Biochemist: The target is the peroxide stress protein YaaA from Campylobacterota: MHILFAPSEAKIQGGYESKIQFCFDIERRPILQKYDDVIKNGTLEEKLKLFGTKEPVEVDIFNSPTKKAIERYHGVAYEYLDYASLHPLHQEFIDNHLIIFSNLFGPLCARDLIPFYKLKQGEAVGGIKPEKFYAPLCKNLHLDSEILDLRAGYYEKFYKPAFAVKMKFIKNGKVVSHWAKAYRGMVLRQIAIHNIDSFKKLRDFTFEGLRLKEIISKKNEEIWVMEII

The starting design is an 84-residue minibinder: MDKEILRKFLKELRKEQEKLKVFLEENNLSAEEMFEEGFKFHKKGKKLVRKYARNPEDIEELAAILHKFVLEIFNFQPALWEKR

Structure prediction before any mutation:
Amino acid sequence: MHILFAPSEAKIQGGYESKIQFCFDIERRPILQKYDDVIKNGTLEEKLKLFGTKEPVEVDIFNSPTKKAIERYHGVAYEYLDYASLHPLHQEFIDNHLIIFSNLFGPLCARDLIPFYKLKQGEAVGGIKPEKFYAPLCKNLHLDSEILDLRAGYYEKFYKPAFAVKMKFIKNGKVVSHWAKAYRGMVLRQIAIHNIDSFKKLRDFTFEGLRLKEIISKKNEEIWVMEII
Amino acid sequence: MDKEILRKFLKELRKEQEKLKVFLEENNLSAEEMFEEGFKFHKKGKKLVRKYARNPEDIEELAAILHKFVLEIFNFQPALWEKR
Repeated sequence: MHILFAPSEAKIQGGYESKIQFCFDIERRPILQKYDDVIKNGTLEEKLKLFGTKEPVEVDIFNSPTKKAIERYHGVAYEYLDYASLHPLHQEFIDNHLIIFSNLFGPLCARDLIPFYKLKQGEAVGGIKPEKFYAPLCKNLHLDSEILDLRAGYYEKFYKPAFAVKMKFIKNGKVVSHWAKAYRGMVLRQIAIHNIDSFKKLRDFTFEGLRLKEIISKKNEEIWVMEII
Repeated sequence: MDKEILRKFLKELRKEQEKLKVFLEENNLSAEEMFEEGFKFHKKGKKLVRKYARNPEDIEELAAILHKFVLEIFNFQPALWEKR
């Protein structure tokens, strides 16, 4: 089973003296070169718009330290996943099963080595819209396994699986979109700890703090309505 | 895991959780405010995990306990909480 995940706006600085490494062989160079051109040759205003920040950020994607993608991101979902507190065996599960969709880099294995970067969600890169650039390239991703899709709506535009299980979180009959990131992280953590690598195991598993209330079947997906308990 | 380490960890974590429960009982928080308080509690708990854990197995075990405490907070329903 592959698990699809969103990146975060917040990212951890630093890394190691290692080269960029991607598990997927897709042609990223056009958008990465445009990004680098804006960083090196763009105005302050252009860079702040690209980053979605009020202050300049030092970025050099080709000449800066790299680390695993799963260790680069520092958002709510990643805080509740708490990858660093997992036993190495459970970290290895995530490294091998989690696919993170970056706006700048497209699809990443959790173990891919990526530099620090900033790119505002929805922002174009030198006139290139990331979701329009990557969507056709991702059509040739042959994920030869069952798919649990834990992405946010924007990052779904990058790749449309033929079939996926998705999760919607409710409390007291209401959708809790503000809390959804936290629960996606906690769900992924429990999946890794319990080696949930198939839809059969996923269906047989009871998540702590959640109850499967309903399954909504559609042509290309099942939406599992997870009640917070 | 060392039983004394677990006892000390639980003592501090229970103390922090109880403080938060009292705060939630006494305040009419929105869903967003409750989420922020739960997130703060989670961060404090992660620091406690690092304070007491001696090896990777301890880290994961103490973190599992923390996550149960966080889930209790997210499902906490004080009388003042009925509007979200």

What is the site like?

Structural biologist: It is largely helical, with the target's Tyr80, Trp179, Tyr183 and Met186 offering hydrophobic surface alongside charged Glu79, Asp82, Arg189 and Glu208. The binder's second and third helices face it. Every structure and outcome here is a computed prediction, not a laboratory measurement.

Biochemist: Take arginine in place of Asn75 with phenylalanine in place of Pro78, in the binder's third helix. Worth it?

Structural biologist: Probably; stronger binding is predicted, and this becomes the working design. The pose shifts, and Phe78 meets the target's Lys171, Val176, Trp179 and Ile228, where proline had no steady partner. Position 75 trades hydrogen bonds to Lys171 and the Ile229 backbone for a salt bridge to Glu208. Neither substitution can take sole credit.

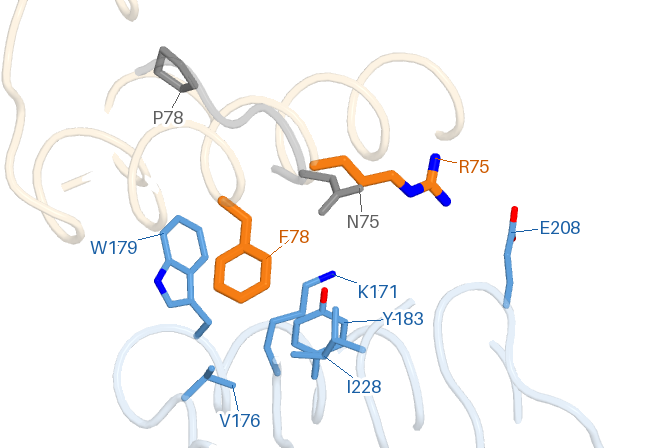
Phe78 and Arg75 near target Lys171, Trp179 and Glu208, with old side chains gray, new ones orange and target residues blue. In every panel, a dashed line is a polar contact in that particular model; the description keeps to bonds found in a majority of the models.

Biochemist: With arginine in place of Phe74, does the binder attach better?

Structural biologist: No, far less well in the prediction. This third-helix ring lies against the target's Tyr80, Trp179, Ala182, Tyr183 and Met186. Arginine keeps only Trp179, and its charge probably suits that hydrophobic patch poorly.

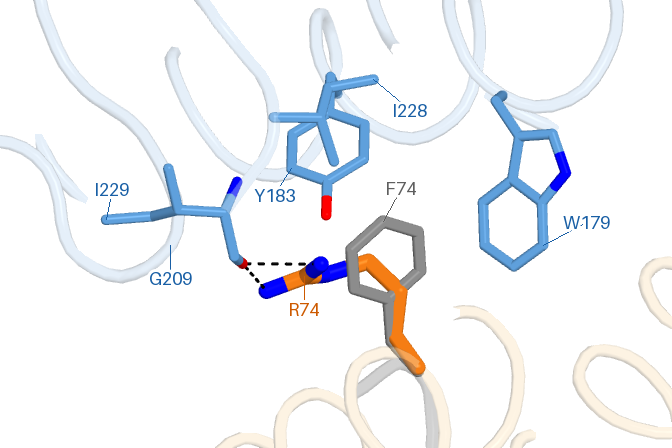
Arginine in place of Phe74, near target Trp179 and Tyr183.

Biochemist: Does methionine in place of His67, on the same helix, gain or lose affinity?

Structural biologist: It loses predicted affinity. Methionine touches the target's Asp82 and Arg189 but lacks histidine's hydrogen bond to Arg189. Losing that bond or the flat ring may be responsible.

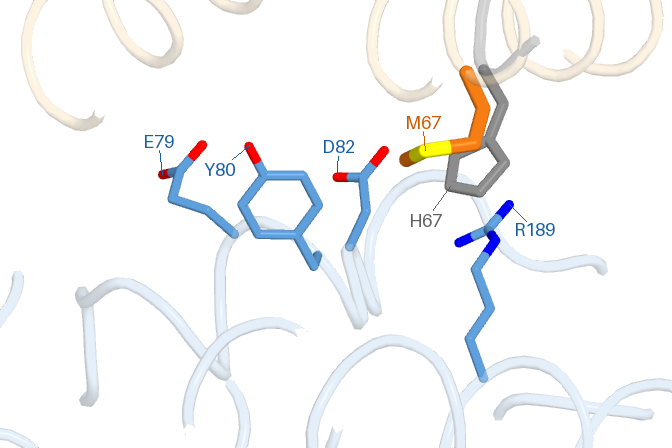
Methionine in place of His67, near target Asp82 and Arg189.

Biochemist: Is tyrosine in place of His67 worthwhile?

Structural biologist: Probably; a binding gain is predicted, and the working design keeps it. Tyrosine also gives up the bond to the target's Arg189, but rests against Tyr80, Asp82 and Arg189 and hydrogen-bonds to Tyr80's backbone. The larger ring plausibly fills this space better.

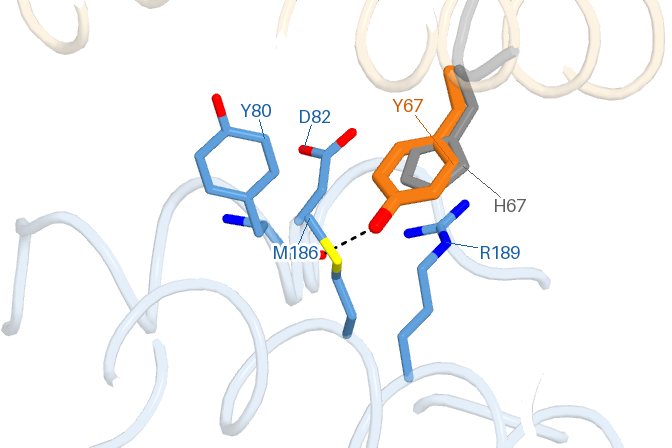
Tyrosine in place of His67, near target Tyr80, Asp82 and Arg189.

Biochemist: Does asparagine in place of Lys46, in the second helix, improve attachment?

Structural biologist: No, modelled binding is about as before, so lysine stays. The salt bridge to the target's Asp82 goes, and asparagine only grazes Glu79 and Asp82. That bridge appears dispensable.

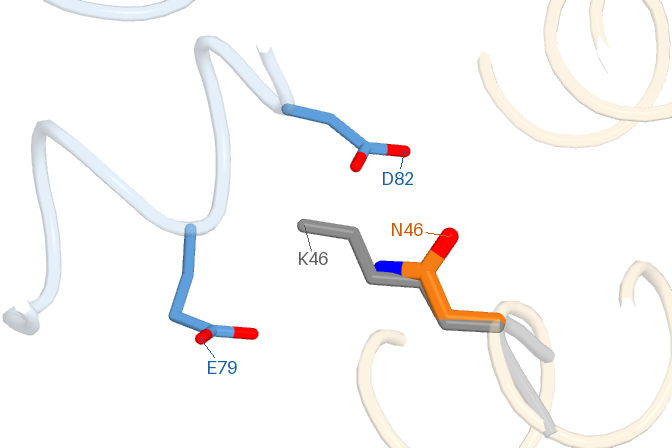
Asparagine in place of Lys46, near target Glu79 and Asp82.

Biochemist: Does affinity rise or fall with methionine in place of Arg75?

Structural biologist: Neither, by prediction, so arginine stays. In the current working design it has no steady target contact, and methionine only brushes Tyr183 and Ile229, so little seems at stake.

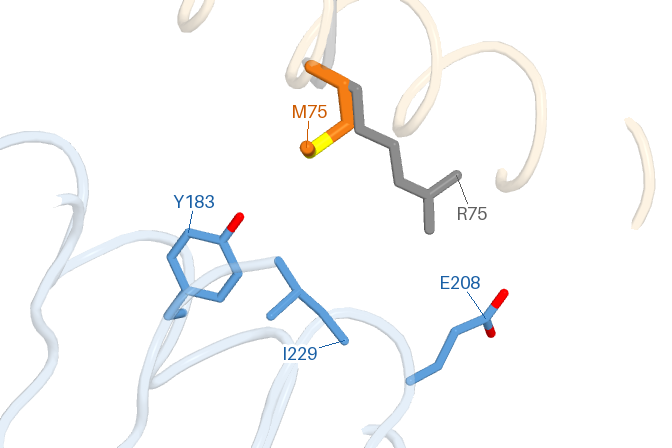
Methionine in place of Arg75, near target Tyr183, Glu208 and Ile229.

Biochemist: Is valine in place of Phe74 worth making?

Structural biologist: Probably not; binding is predicted to fall sharply. Valine retains the target's Trp179 and Tyr183 but loses Tyr80, Ala182 and Met186. Though hydrophobic, it seems too short to span the patch.

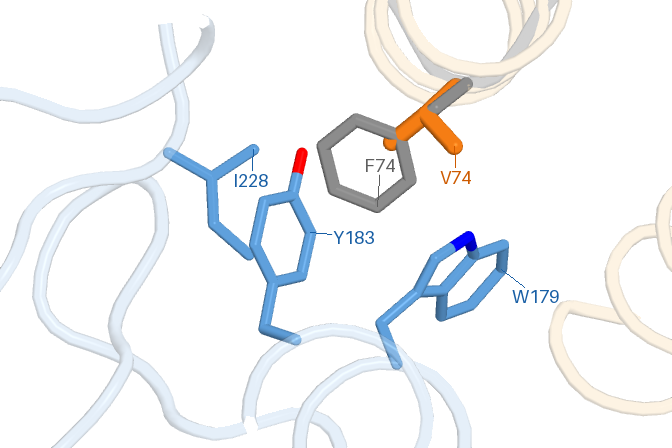
Valine in place of Phe74, near target Trp179 and Tyr183.

Biochemist: Does a mutant with isoleucine in place of Phe35 and valine in place of Tyr67 attach better?

Structural biologist: No, weaker binding is expected. On the second helix, Ile35 keeps the target's His178 and Trp179 but loses Val76 and Tyr80. Val67 loses the Tyr80 backbone bond and scarcely reaches the target. Either smaller side chain could be responsible.

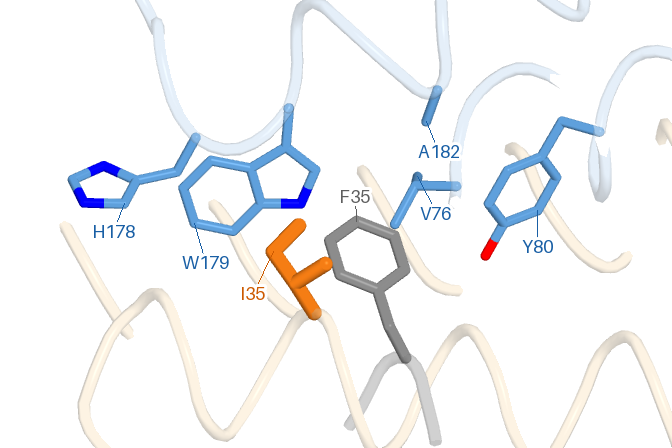
Isoleucine in place of Phe35, near target Val76, Tyr80 and Trp179.

Biochemist: Glutamine in place of Tyr67, with leucine in place of Phe74: gain or loss?

Structural biologist: A large predicted loss. Glutamine retains only the target's Arg189, while leucine reaches all of phenylalanine's partners. That casts suspicion on glutamine, but the same partners need not mean an equally good fit, and this mutant cannot separate the effects.

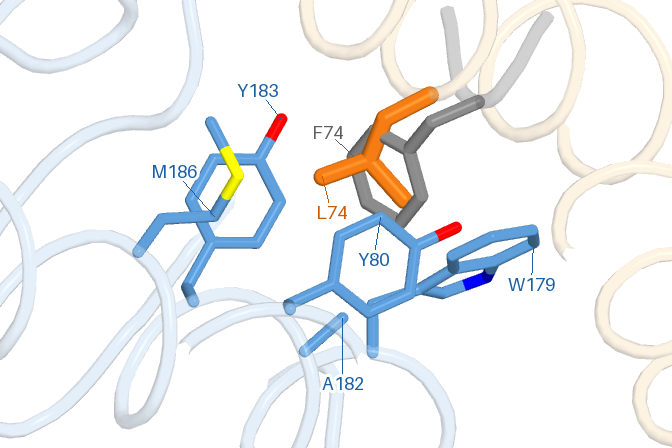
Leucine in place of Phe74, near target Tyr80, Trp179 and Tyr183.

Biochemist: Would glycine in place of Gln77, in the third helix, pay off?

Structural biologist: Not for binding; no real change is expected, so glutamine stays. Its contact with the target's Trp179 disappears in the mutant, apparently at little cost.

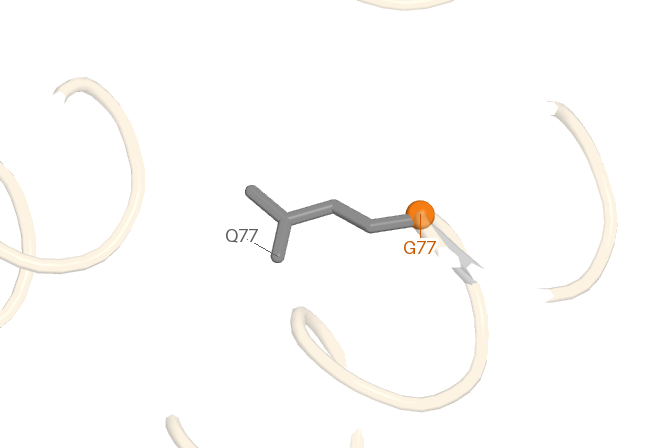
Glycine in place of Gln77, with no target residue close enough to draw.

Biochemist: Does the binder hold better with phenylalanine in place of His42?

Structural biologist: Yes, it is predicted to, and this becomes the working design. On the second helix, histidine hydrogen-bonds to the target's Glu79 and Asp82; phenylalanine instead lies against Glu79 and Tyr80. Nonpolar contact with Tyr80 may outweigh those bonds, though neighboring contacts also rearrange.

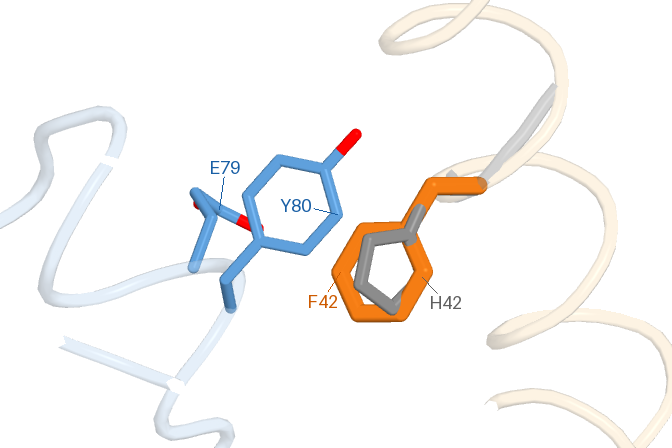
Phenylalanine in place of His42, near target Glu79 and Tyr80.

Biochemist: Does aspartate in place of Glu60, in the third helix, gain or lose affinity?

Structural biologist: Neither; computed affinity is conserved, and glutamate stays. It touches the target's Leu86, His87 and Ile193 and hydrogen-bonds to His90 and the His87 backbone. The shorter aspartate merely skims Ser85 and His87, so the contacts don't explain the tolerance.

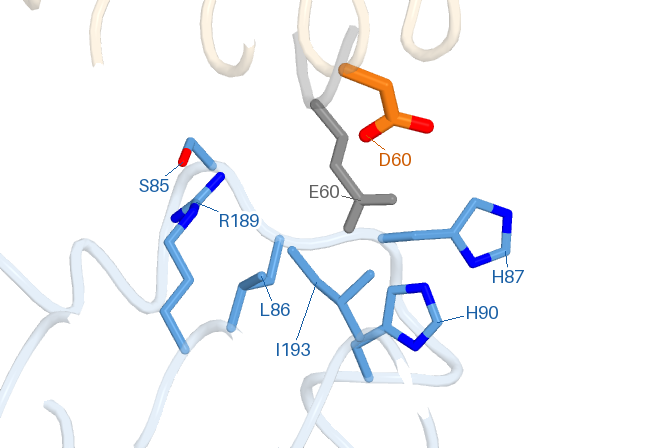
Aspartate in place of Glu60, near target Ser85, His87 and His90.

Biochemist: Is tyrosine in place of Phe39, in the second helix, worth it?

Structural biologist: Not for binding; little change is expected, so phenylalanine stays. Both rings meet the target's Val76, Glu79 and Tyr80, and the hydroxyl adds no hydrogen bond to the target.

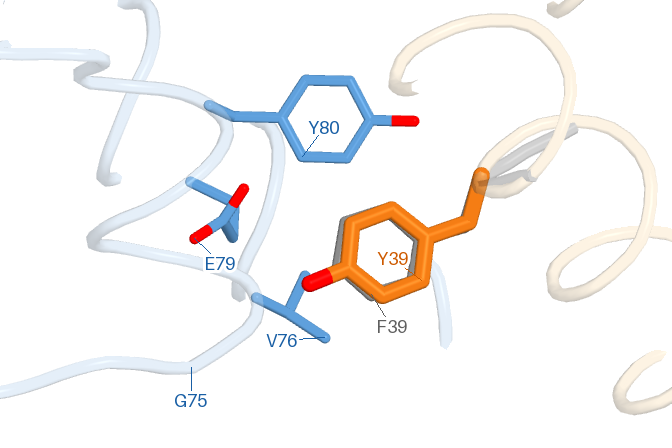
Tyrosine in place of Phe39, near target Val76, Glu79 and Tyr80.

Biochemist: Is attachment better with phenylalanine in place of Tyr67?

Structural biologist: No, it is modelled as about the same, and tyrosine stays. Phenylalanine loses the backbone bond to the target's Tyr80, yet still contacts Tyr80, Met186 and Arg189, and adds Asp82. The ring probably matters more than the hydroxyl.

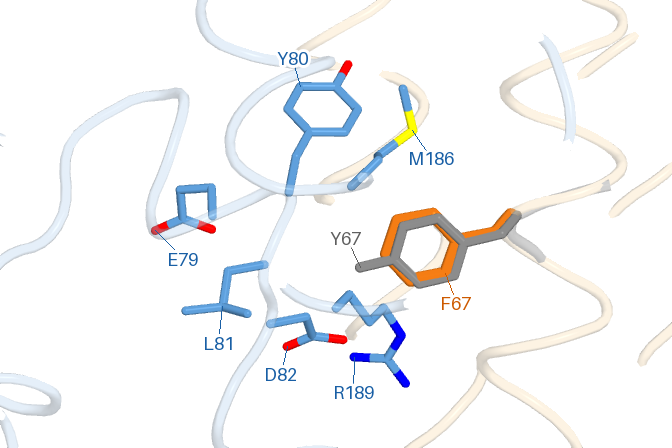
Phenylalanine in place of Tyr67, near target Tyr80, Met186 and Arg189.

Biochemist: Does valine in place of Phe39 raise or lower affinity?

Structural biologist: Neither, in the prediction, so Phe39 remains. Valine loses the target's Val76 and Glu79 and hardly reaches Tyr80. New contacts from the binder's Lys43 to Glu79 and its Val70 to Tyr80 may compensate.

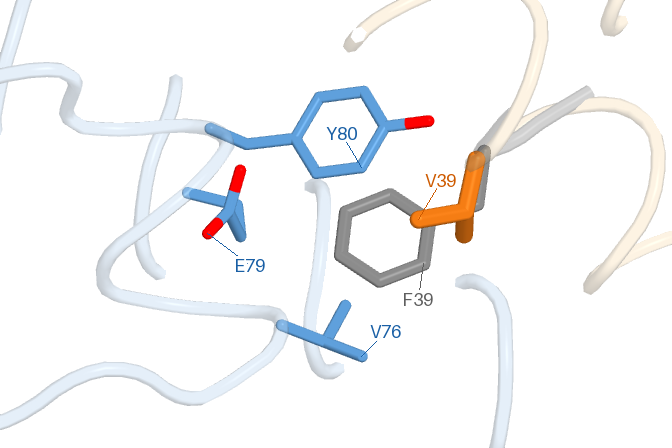
Valine in place of Phe39, near target Val76, Glu79 and Tyr80.

Biochemist: Consider valine in place of Pro56 with histidine in place of Glu60. Worthwhile?

Structural biologist: Not for binding; it is expected to stay level, and neither is kept. Early in the third helix, proline only grazes the target's Pro88, and valine has no lasting contact. Histidine stays against Leu86 and His87, exchanging glutamate's hydrogen bonds for one to the target's Ser85 backbone.

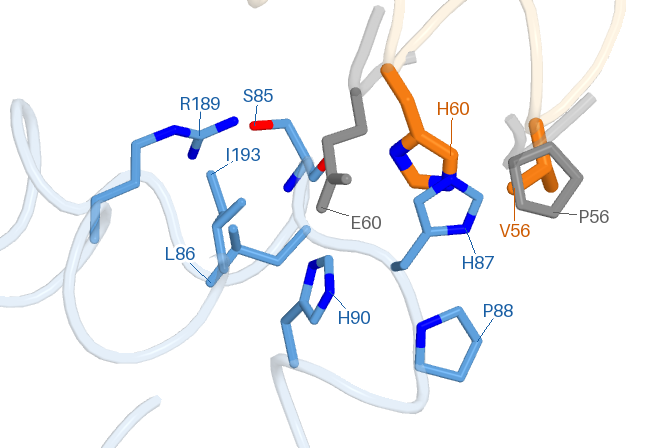
Valine in place of Pro56 and histidine in place of Glu60, near target Ser85, His87 and Pro88.

Biochemist: Does neighboring Glu57 matter: with lysine in its place, does the binder attach better?

Structural biologist: No, predicted binding is about as before, so glutamate stays. Lysine loses contact with the target's His87, and the binder's Glu60 loses its hydrogen bonds too, again suggesting that this region contributes little.

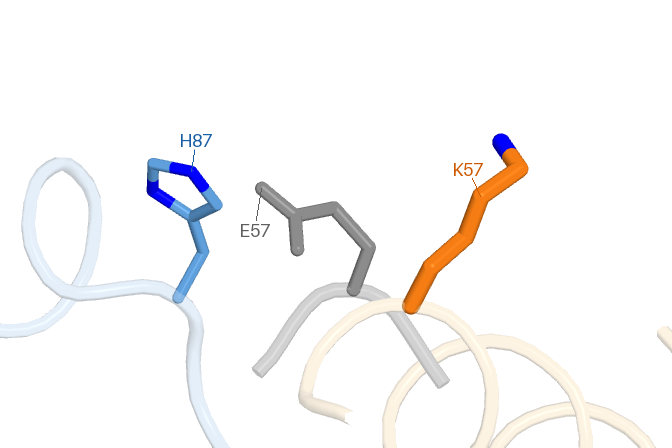
Lysine in place of Glu57, near target His87.

Biochemist: Which design comes out best overall?

Structural biologist: The one carrying Phe42, Tyr67, Arg75 and Phe78, predicted to bind far better than the start, with a confidently modelled interface: MDKEILRKFLKELRKEQEKLKVFLEENNLSAEEMFEEGFKFFKKGKKLVRKYARNPEDIEELAAILYKFVLEIFRFQFALWEKR

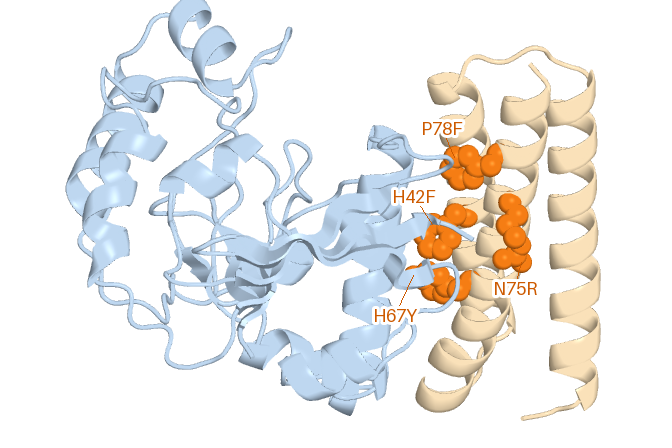
The final complex, with the target pale blue, the binder pale orange and side chains differing from the start as orange spheres.

Biochemist: So what does this target want from a binder?

Structural biologist: The predictions favor aromatic side chains around the target's Tyr80 and Trp179. On the binder, that means phenylalanine at 74 to span the hydrophobic patch, tyrosine or phenylalanine at 67 against Tyr80 and Arg189, and phenylalanine at 42 beside Tyr80. Phe78 with Arg75 is favored as a pair, although methionine serves about as well at 75. Keeping Phe35 is prudent, but its contribution is not isolated.

Binder positions 39, 46, 56, 57, 60 and 77 tolerate the substitutions tried, even where hydrogen bonds or a salt bridge disappear. The predictions argue most strongly against a charged or small side chain at 74, and also against giving up the ring at 67.